# Fitting a minibinder to an S-layer homology domain protein

An exposed protein surface that mixes aromatic rings, charged side chains and open backbone poses an awkward chemical problem: a partner has to bury the greasy parts while replacing the water around the polar ones. Here that surface belonged to an S-layer homology domain-containing protein from Paenibacillus sp. yr247, and the partner was a 76-residue minibinder with a helix and four strands.

Target sequence, possibly one domain of the protein: MHYAPKSKLSYAEAVQIIVKAFHLTFDKLRLFKLPNASNFYPNVMNDAWYSNSFIIAHFNGVVIPKDVNPSSTITREQFTKLLIPVLGRKYNLPMIKISANVKDQDQITPDIESFALRLIHYRITELDKDGNFLPKNELTRGEATTWVYNALHVTSAQKPSLSDKVTVSIEDE

Starting binder: DREYTEEEIEKIKERLEKVAKKVLKKLEIEDYSDYFGEKDGIILMIIFPNNPKTNRSGRIFIYQKGNKIEVEYELY

A model of the two together, with the target as the first chain:
């Protein structure tokens, strides 16, 4: 079958790539009620090729919009929001002060902006020749593959994590 | 280490929910999903897509460890 690196990537394909590339699992967690994907993403089918990936992604804290259409094409900023949180949790990506000159920064959805700056800072992708990120452009399959490859190589070098894990003991129940 | 009775499970769930309410209030997290399960004992997992104060997503895990309740949380 054709491998089409320039083809557009669906949201469902993006979620599956993230789950597989980062080996996300339930990590021995057994839920008392086994939810269907449609329980938390109403537009996601329960018996499709992508269904298990949405469940796994959700329980691994991958942020997917509740109203997602799994067959819609994913934009560069949308994929960024799926990818960056996974790096912190799974691979101990460092937290540092982020400063980058992104000319089209005002076009990035506000709650994604900090993730996009991290994406550039870690050199998972580069700004184009004009200094633009192009957040609303549709991501290609080849770009997704390249971004994941780069992300995996960043994590091999660092100890501190984007994920701050804090344990607090509470007594006197 | 056998099986919990349904009554024991419900009492543990209530205890974890009380702690969860306090933690969520302190962190000012209002948009979340929560799930009960088992991972070395009964656990309550909370998933939140965004904390408006920090613009970060995360998970919170609440479980019994001995006679104490442990709260772990991850920010992404």

The structures were computed rather than measured, so every effect on binding is a prediction. Each round mutated the template, meaning the best design up to that point.

## Round 1: K39R+S57Y+Y73M

Computed against the starting design, K39R+S57Y+Y73M was positive for binding and became the template. On strand 1, binder Arg39 kept the lysine's salt bridge to target Asp27 and also reached Lys28. On strand 3, Tyr57 hydrogen-bonded to target Asp164, where serine had only grazed the surface. On strand 4, Met73 traded the tyrosine's contact with target Val166 for backbone pairing with Asp164. The credit could not be divided among them.

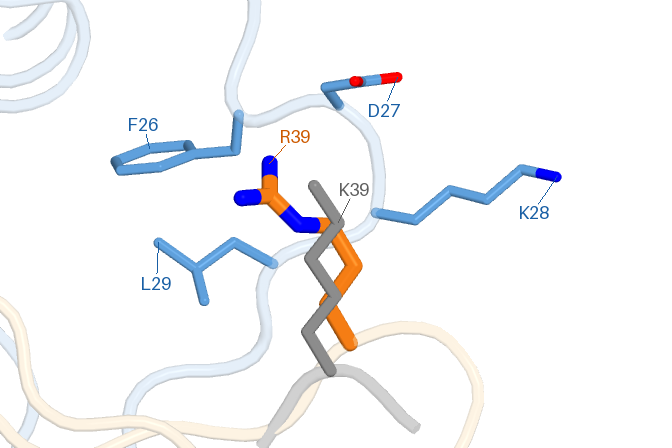
K39R beside target Asp27, Lys28 and Leu29, with the old side chain gray, the new one orange and target residues blue. These views use one predicted model apiece and draw its polar contacts as dashes; the description keeps to bonds found in a majority of the models.

## Round 2: F36Y+I46F+E74R

With F36Y+I46F+E74R in place, predicted binding fell. The new aromatics kept their predecessors' partners. Binder Glu74, however, had formed a salt bridge with target Arg89, whereas Arg74 lay near target Lys165, plausibly exchanging attraction for repulsion.

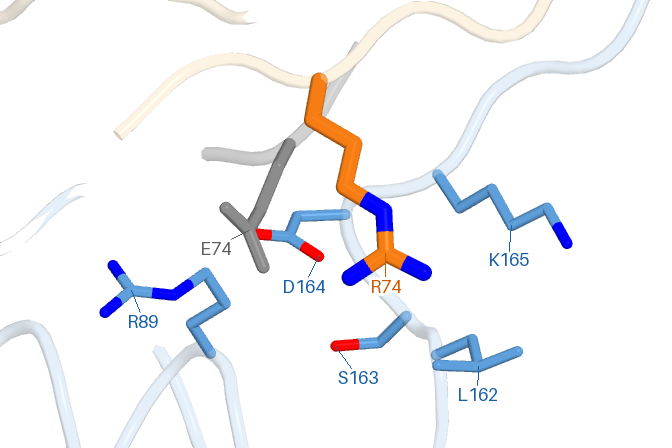
E74R with target Arg89, Asp164 and Lys165.

## Round 3: Y35M+G37W+E74Q

The Y35M+G37W+E74Q variant was predicted to bind far less tightly than the template and could not be placed reliably. Binder Tyr35 had rested against target Phe40 and Phe59, and binder Glu74 had paired with target Arg89. Binder Gly37 had skimmed the target's Leu29 to Phe32 loop, where tryptophan may not have fitted.

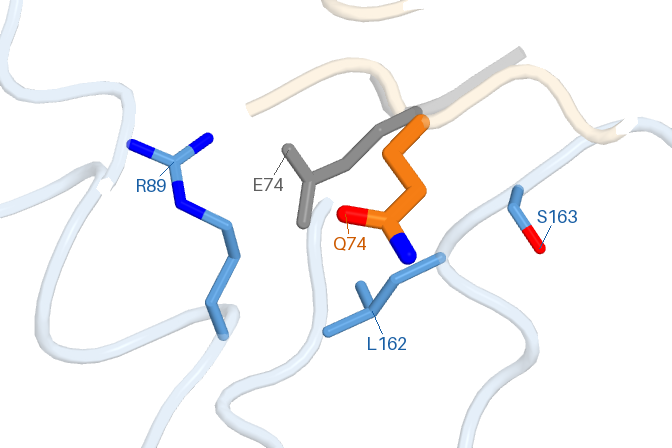
E74Q laid onto the template's pose, near target Arg89, Leu162 and Ser163.

## Round 4: S33I+K68R+V71N

The S33I+K68R+V71N mutations compromised predicted affinity. Binder Ile33 reached target Phe40 and His58, but on strand 4, Arg68 let go of target Thr167 and Asn71 lost the valine's backbone pairing with target Val166, bonding to Val168 instead. The binder shifted, perhaps because asparagine suits a strand poorly.

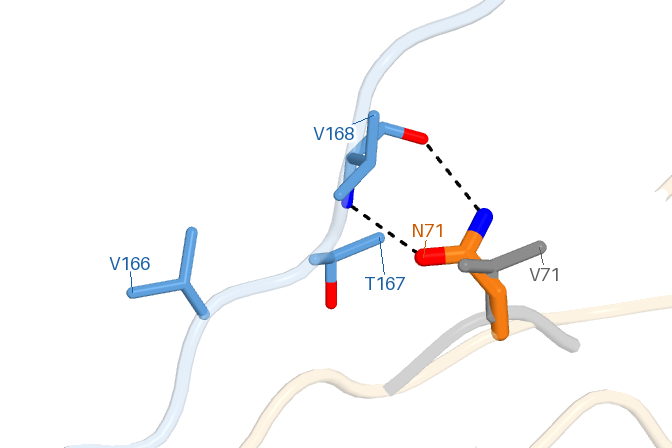
V71N with target Val166 to Val168, the old binder laid onto the new pose.

## Round 5: F36K+F48I+R59Q

In the computed comparison, F36K+F48I+R59Q was negative for binding. Binder Lys36 still held target Phe32, but Ile48, on strand 2, lost the phenylalanine's contact with target His58 and Phe59. On strand 3, Gln59 lacked the arginine's hydrogen bond to the backbone of target Phe59. Either loss could have mattered.

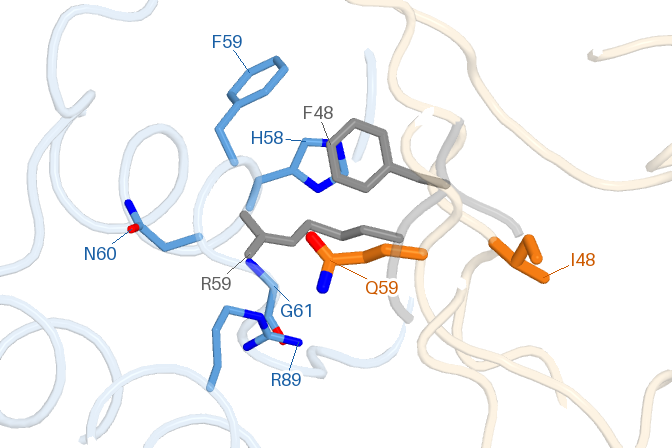
R59Q and F48I with target His58 to Gly61 and Arg89.

## Round 6: K18R+N67F

With K18R+N67F, modelled binding fell. Arg18, on the binder's helix, gained a salt bridge to target Asp172, but Phe67, in a binder loop, lost the asparagine's backbone bond to target Ile170. The pose moved, and the new ion pair apparently did not compensate.

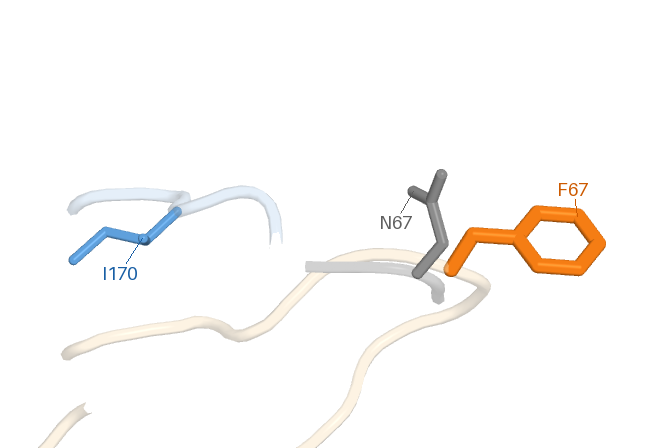
N67F beside target Ile170.

## Round 7: E38D

The E38D complex was predicted to be much weaker than the template's. On binder strand 1, Asp38 retained both the backbone bond and the salt bridge to target Arg30, but no longer touched Phe32. The pose shifted, and binder Ile9 and Ile43 also left that ring. Holding the ion pair with a side chain one methylene shorter may have pulled the binder out of position.

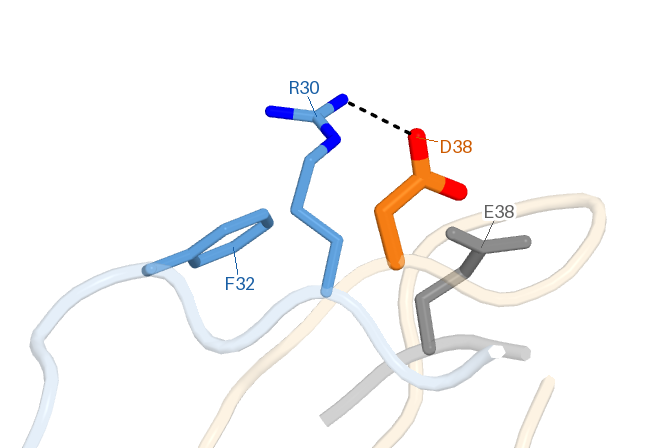
E38D with target Arg30 and Phe32.

## Round 8: S33F+F48I

The S33F+F48I mutations boosted predicted affinity and were carried forward. Where binder Ser33 had only brushed target His58, Phe33 lay against target Phe40, His58 and Lys66. Binder Ile48 this time preserved contact with target His58 and Phe59. Extra burial by the new ring seemed the likeliest explanation, although neither mutation was tested alone.

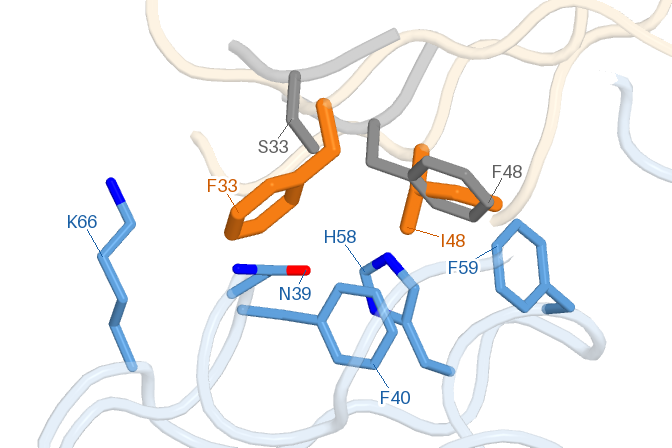
F48I and S33F with target Phe40, His58, Phe59 and Lys66.

## Round 9: R39Q+R59Q

Computed against the new template, R39Q+R59Q was strongly negative for binding. Binder Gln39 lost the salt bridge to target Asp27, while binder Gln59 kept its bond to the target backbone and hydrogen-bonded to target Arg89. The second change looked benign locally, so suspicion fell on the missing ion pair and on contacts lost around target Thr167 and Ile170.

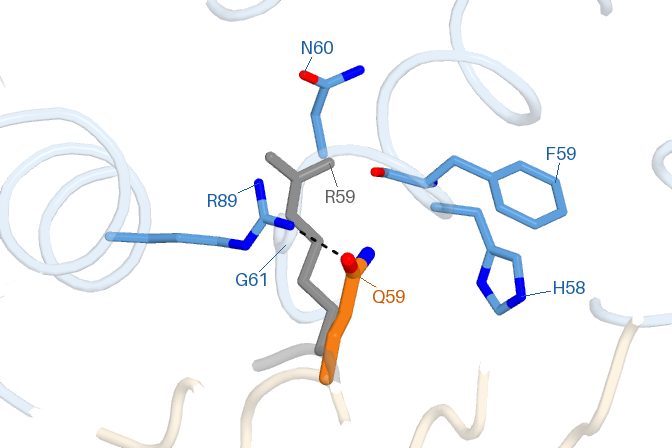
R59Q with target Phe59, Asn60 and Arg89.

## Round 10: Y35F+R59K+E72M

With Y35F+R59K+E72M in place, predicted binding fell sharply. Lacking the hydroxyl, binder Phe35 lost the hydrogen bond to target His58. Binder Lys59 kept its bond to the target backbone but left Asn60, and binder Met72 leaned on target Lys165. The whole pose shifted, leaving no single culprit.

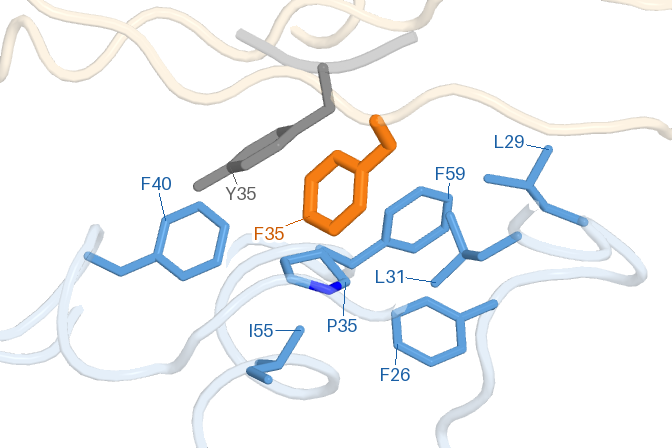
Y35F among target Leu31, Phe40, Ile55 and Phe59.

## Round 11: K22F+E72W

The K22F+E72W variant was modelled as binding far less tightly. Both original residues had been marginal to the interface. Phe22, on the binder's helix, found no lasting partner, and binder Trp72 met target Lys165. These local contacts explained little, though binder Asn55 and Tyr57 lost packing elsewhere.

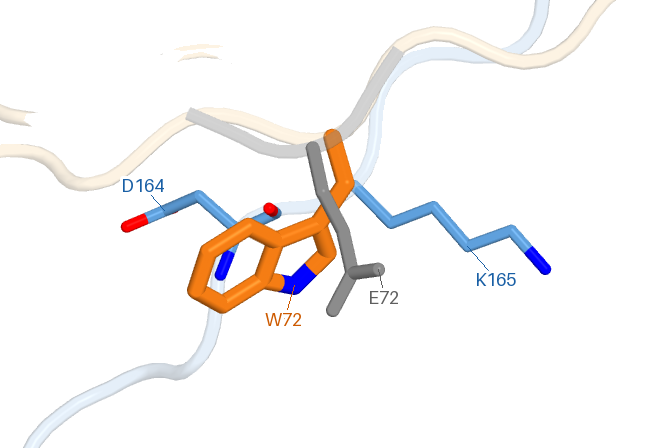
E72W beside target Asp164 and Lys165.

## Round 12: R15L+I48P

The R15L+I48P mutations severely compromised predicted affinity, and no trustworthy complex emerged. Binder Arg15 had touched target Ile170, and binder Ile48 had covered target His58 and Phe59. Proline lacks an amide hydrogen and may have disrupted strand 2.

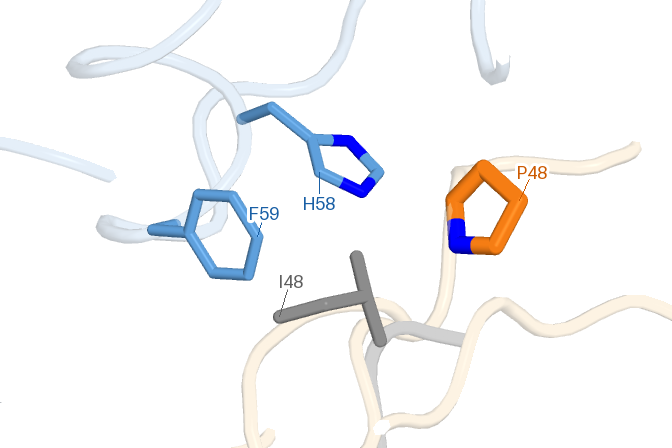
I48P laid onto the template's pose, with target His58 and Phe59.

## Round 13: Y35A+L44M+R59L

The computed effect of Y35A+L44M+R59L was strongly negative. Binder Ala35 kept target Phe59 but surrendered Phe40 and His58, and binder Leu59 could not donate the arginine's hydrogen bond. Binder Met44 touched target Leu29 as leucine had, so the other mutations were the likelier causes.

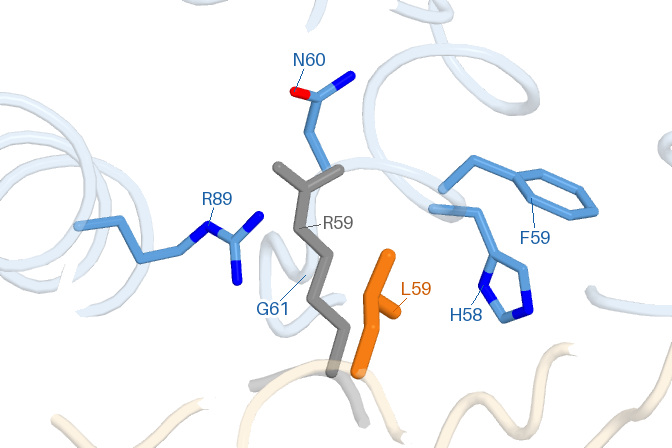
R59L with target His58 to Gly61 and Arg89.

## Round 14: N55K+M73L

With N55K+M73L, expected binding dropped. Binder Lys55 lost the asparagine's contact with target Asp111, despite its complementary charge. Binder Leu73 paired with the backbone of target Val166 instead of Asp164. Binder Tyr57 also came away from target Val63, Lys81 and Asp111, which may have been the greater cost.

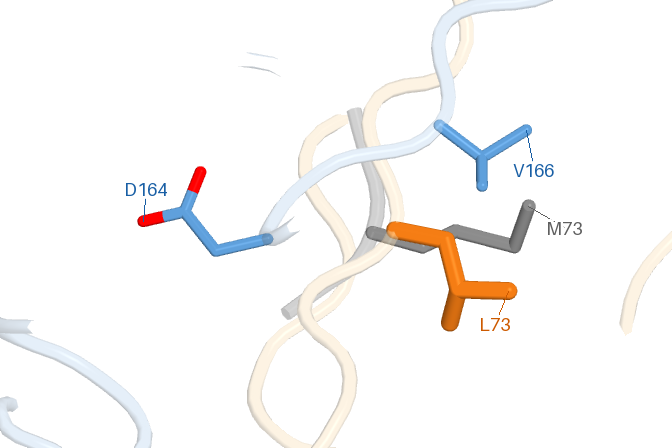
M73L with target Asp164 and Val166.

## Round 15: P49V

The P49V variant was predicted to bind more tightly and became the template. Neither proline nor valine at this strand 2 position made lasting contact with the target, so the effect was presumably indirect, with valine making a more regular strand. Binder Ile46 gained contact with target Phe59 and binder Met73 with target Val166, although some contacts with target Thr167 and Ile170 lapsed.

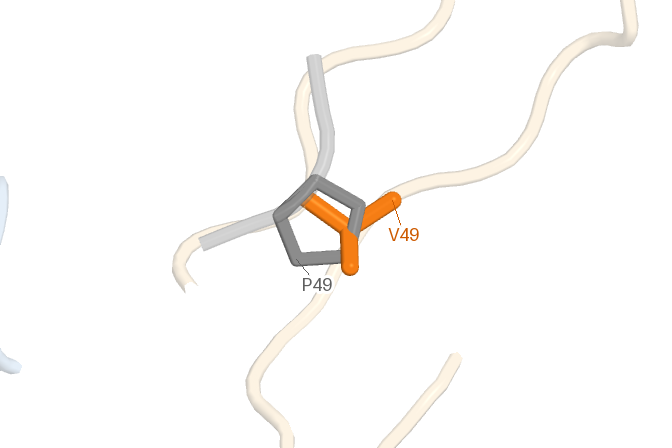
P49V, with no target residue close enough to draw.

## Round 16: F33W+Y35N

The F33W+Y35N mutations left predicted affinity about the same, and the template stood. Binder Trp33 kept the phenylalanine's partners, while binder Asn35 held target Phe59 but lost Pro35 and His58. The tyrosine's hydrogen bond to His58 therefore appeared dispensable, at least in this background.

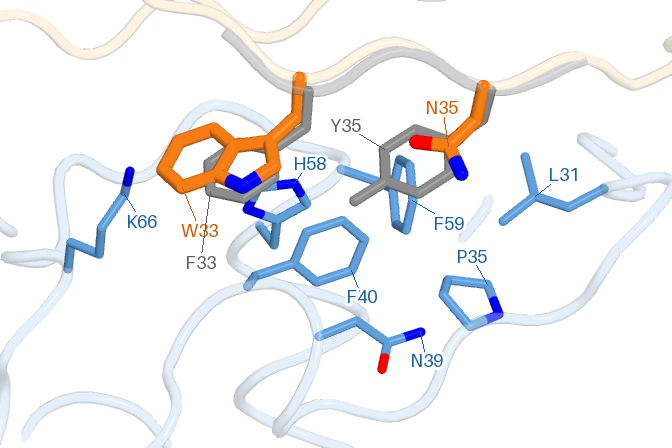
F33W and Y35N with target Pro35, Phe40, His58, Phe59 and Lys66.

## Round 17: F36V+N55R

Computed against the template, F36V+N55R was essentially flat and was not kept. Binder Val36 preserved both packing and backbone pairing with target Phe32, as tyrosine and lysine had, suggesting that the main chain mattered most there. Binder Arg55 stayed against target Asp111 and added Pro110 without evident benefit.

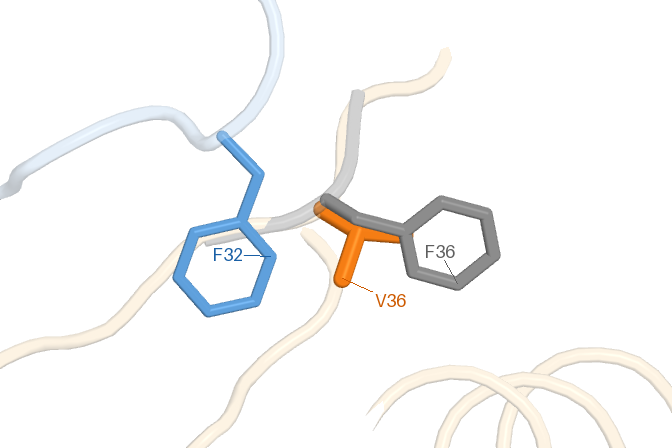
F36V beside target Phe32.

## Round 18: V71I

With V71I in place, predicted binding stayed about level, and valine was retained. Binder Val71 had paired with the backbone of target Val168, whereas Ile71 paired with Val166. This target strand seemed to accept either register.

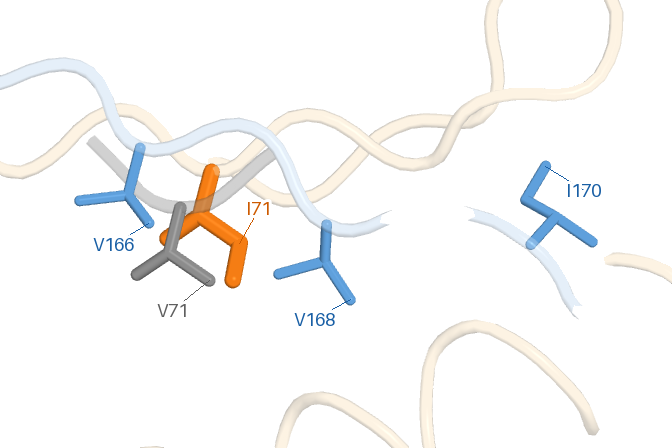
V71I with target Val166, Val168 and Ile170.

## The resulting binder and what the target wants

The best design carried S33F+K39R+F48I+P49V+S57Y+Y73M and was predicted to bind far better than the start, with a confidently modelled interface.

Final binder: DREYTEEEIEKIKERLEKVAKKVLKKLEIEDYFDYFGERDGIILMIIIVNNPKTNRYGRIFIYQKGNKIEVEMELY

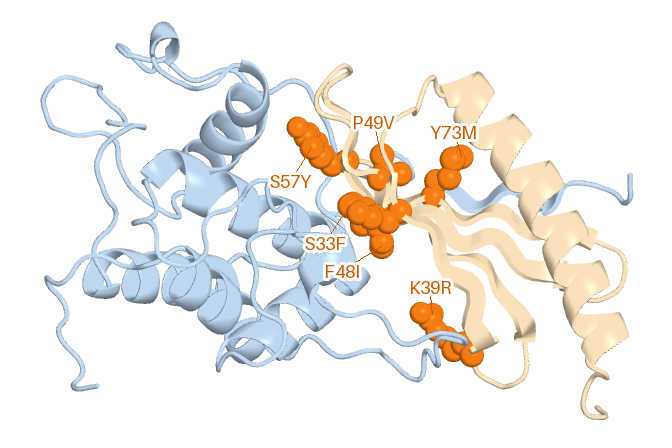
The whole final complex, with the target pale blue, the binder pale orange and side chains that differ from the start as orange spheres.

The predictions favored a sheet that paired backbones with the target at both edges. Binder residues 36 and 38 bonded to target Phe32 and Arg30, and binder residues 69, 71 and 73 to target Ile170, Val168 and Val166. They also favored hydrophobic cover for target Phe40, His58 and Phe59, supplied by an aromatic at binder position 33 with Tyr35, Ile46 and Ile48, and supported by a strand-friendly valine at 49. Positions 36 and 71 tolerated some variation, as did 35 alongside Trp33.

Among the binder's polar residues, the clearest preference was for glutamate at 38, long enough to serve both target Arg30 and Phe32. The favored design also placed Arg39 by target Asp27, Tyr57 against target Val63, Lys81 and Asp111, and Arg59 at the backbone of target Phe59. Every variant replacing binder Arg59 fared worse, though none isolated it. The predictions argued against shortening Glu38 or placing proline in strand 2 and, less certainly, against a positive charge at 74 or bulky aromatics at 22, 37, 67 and 72.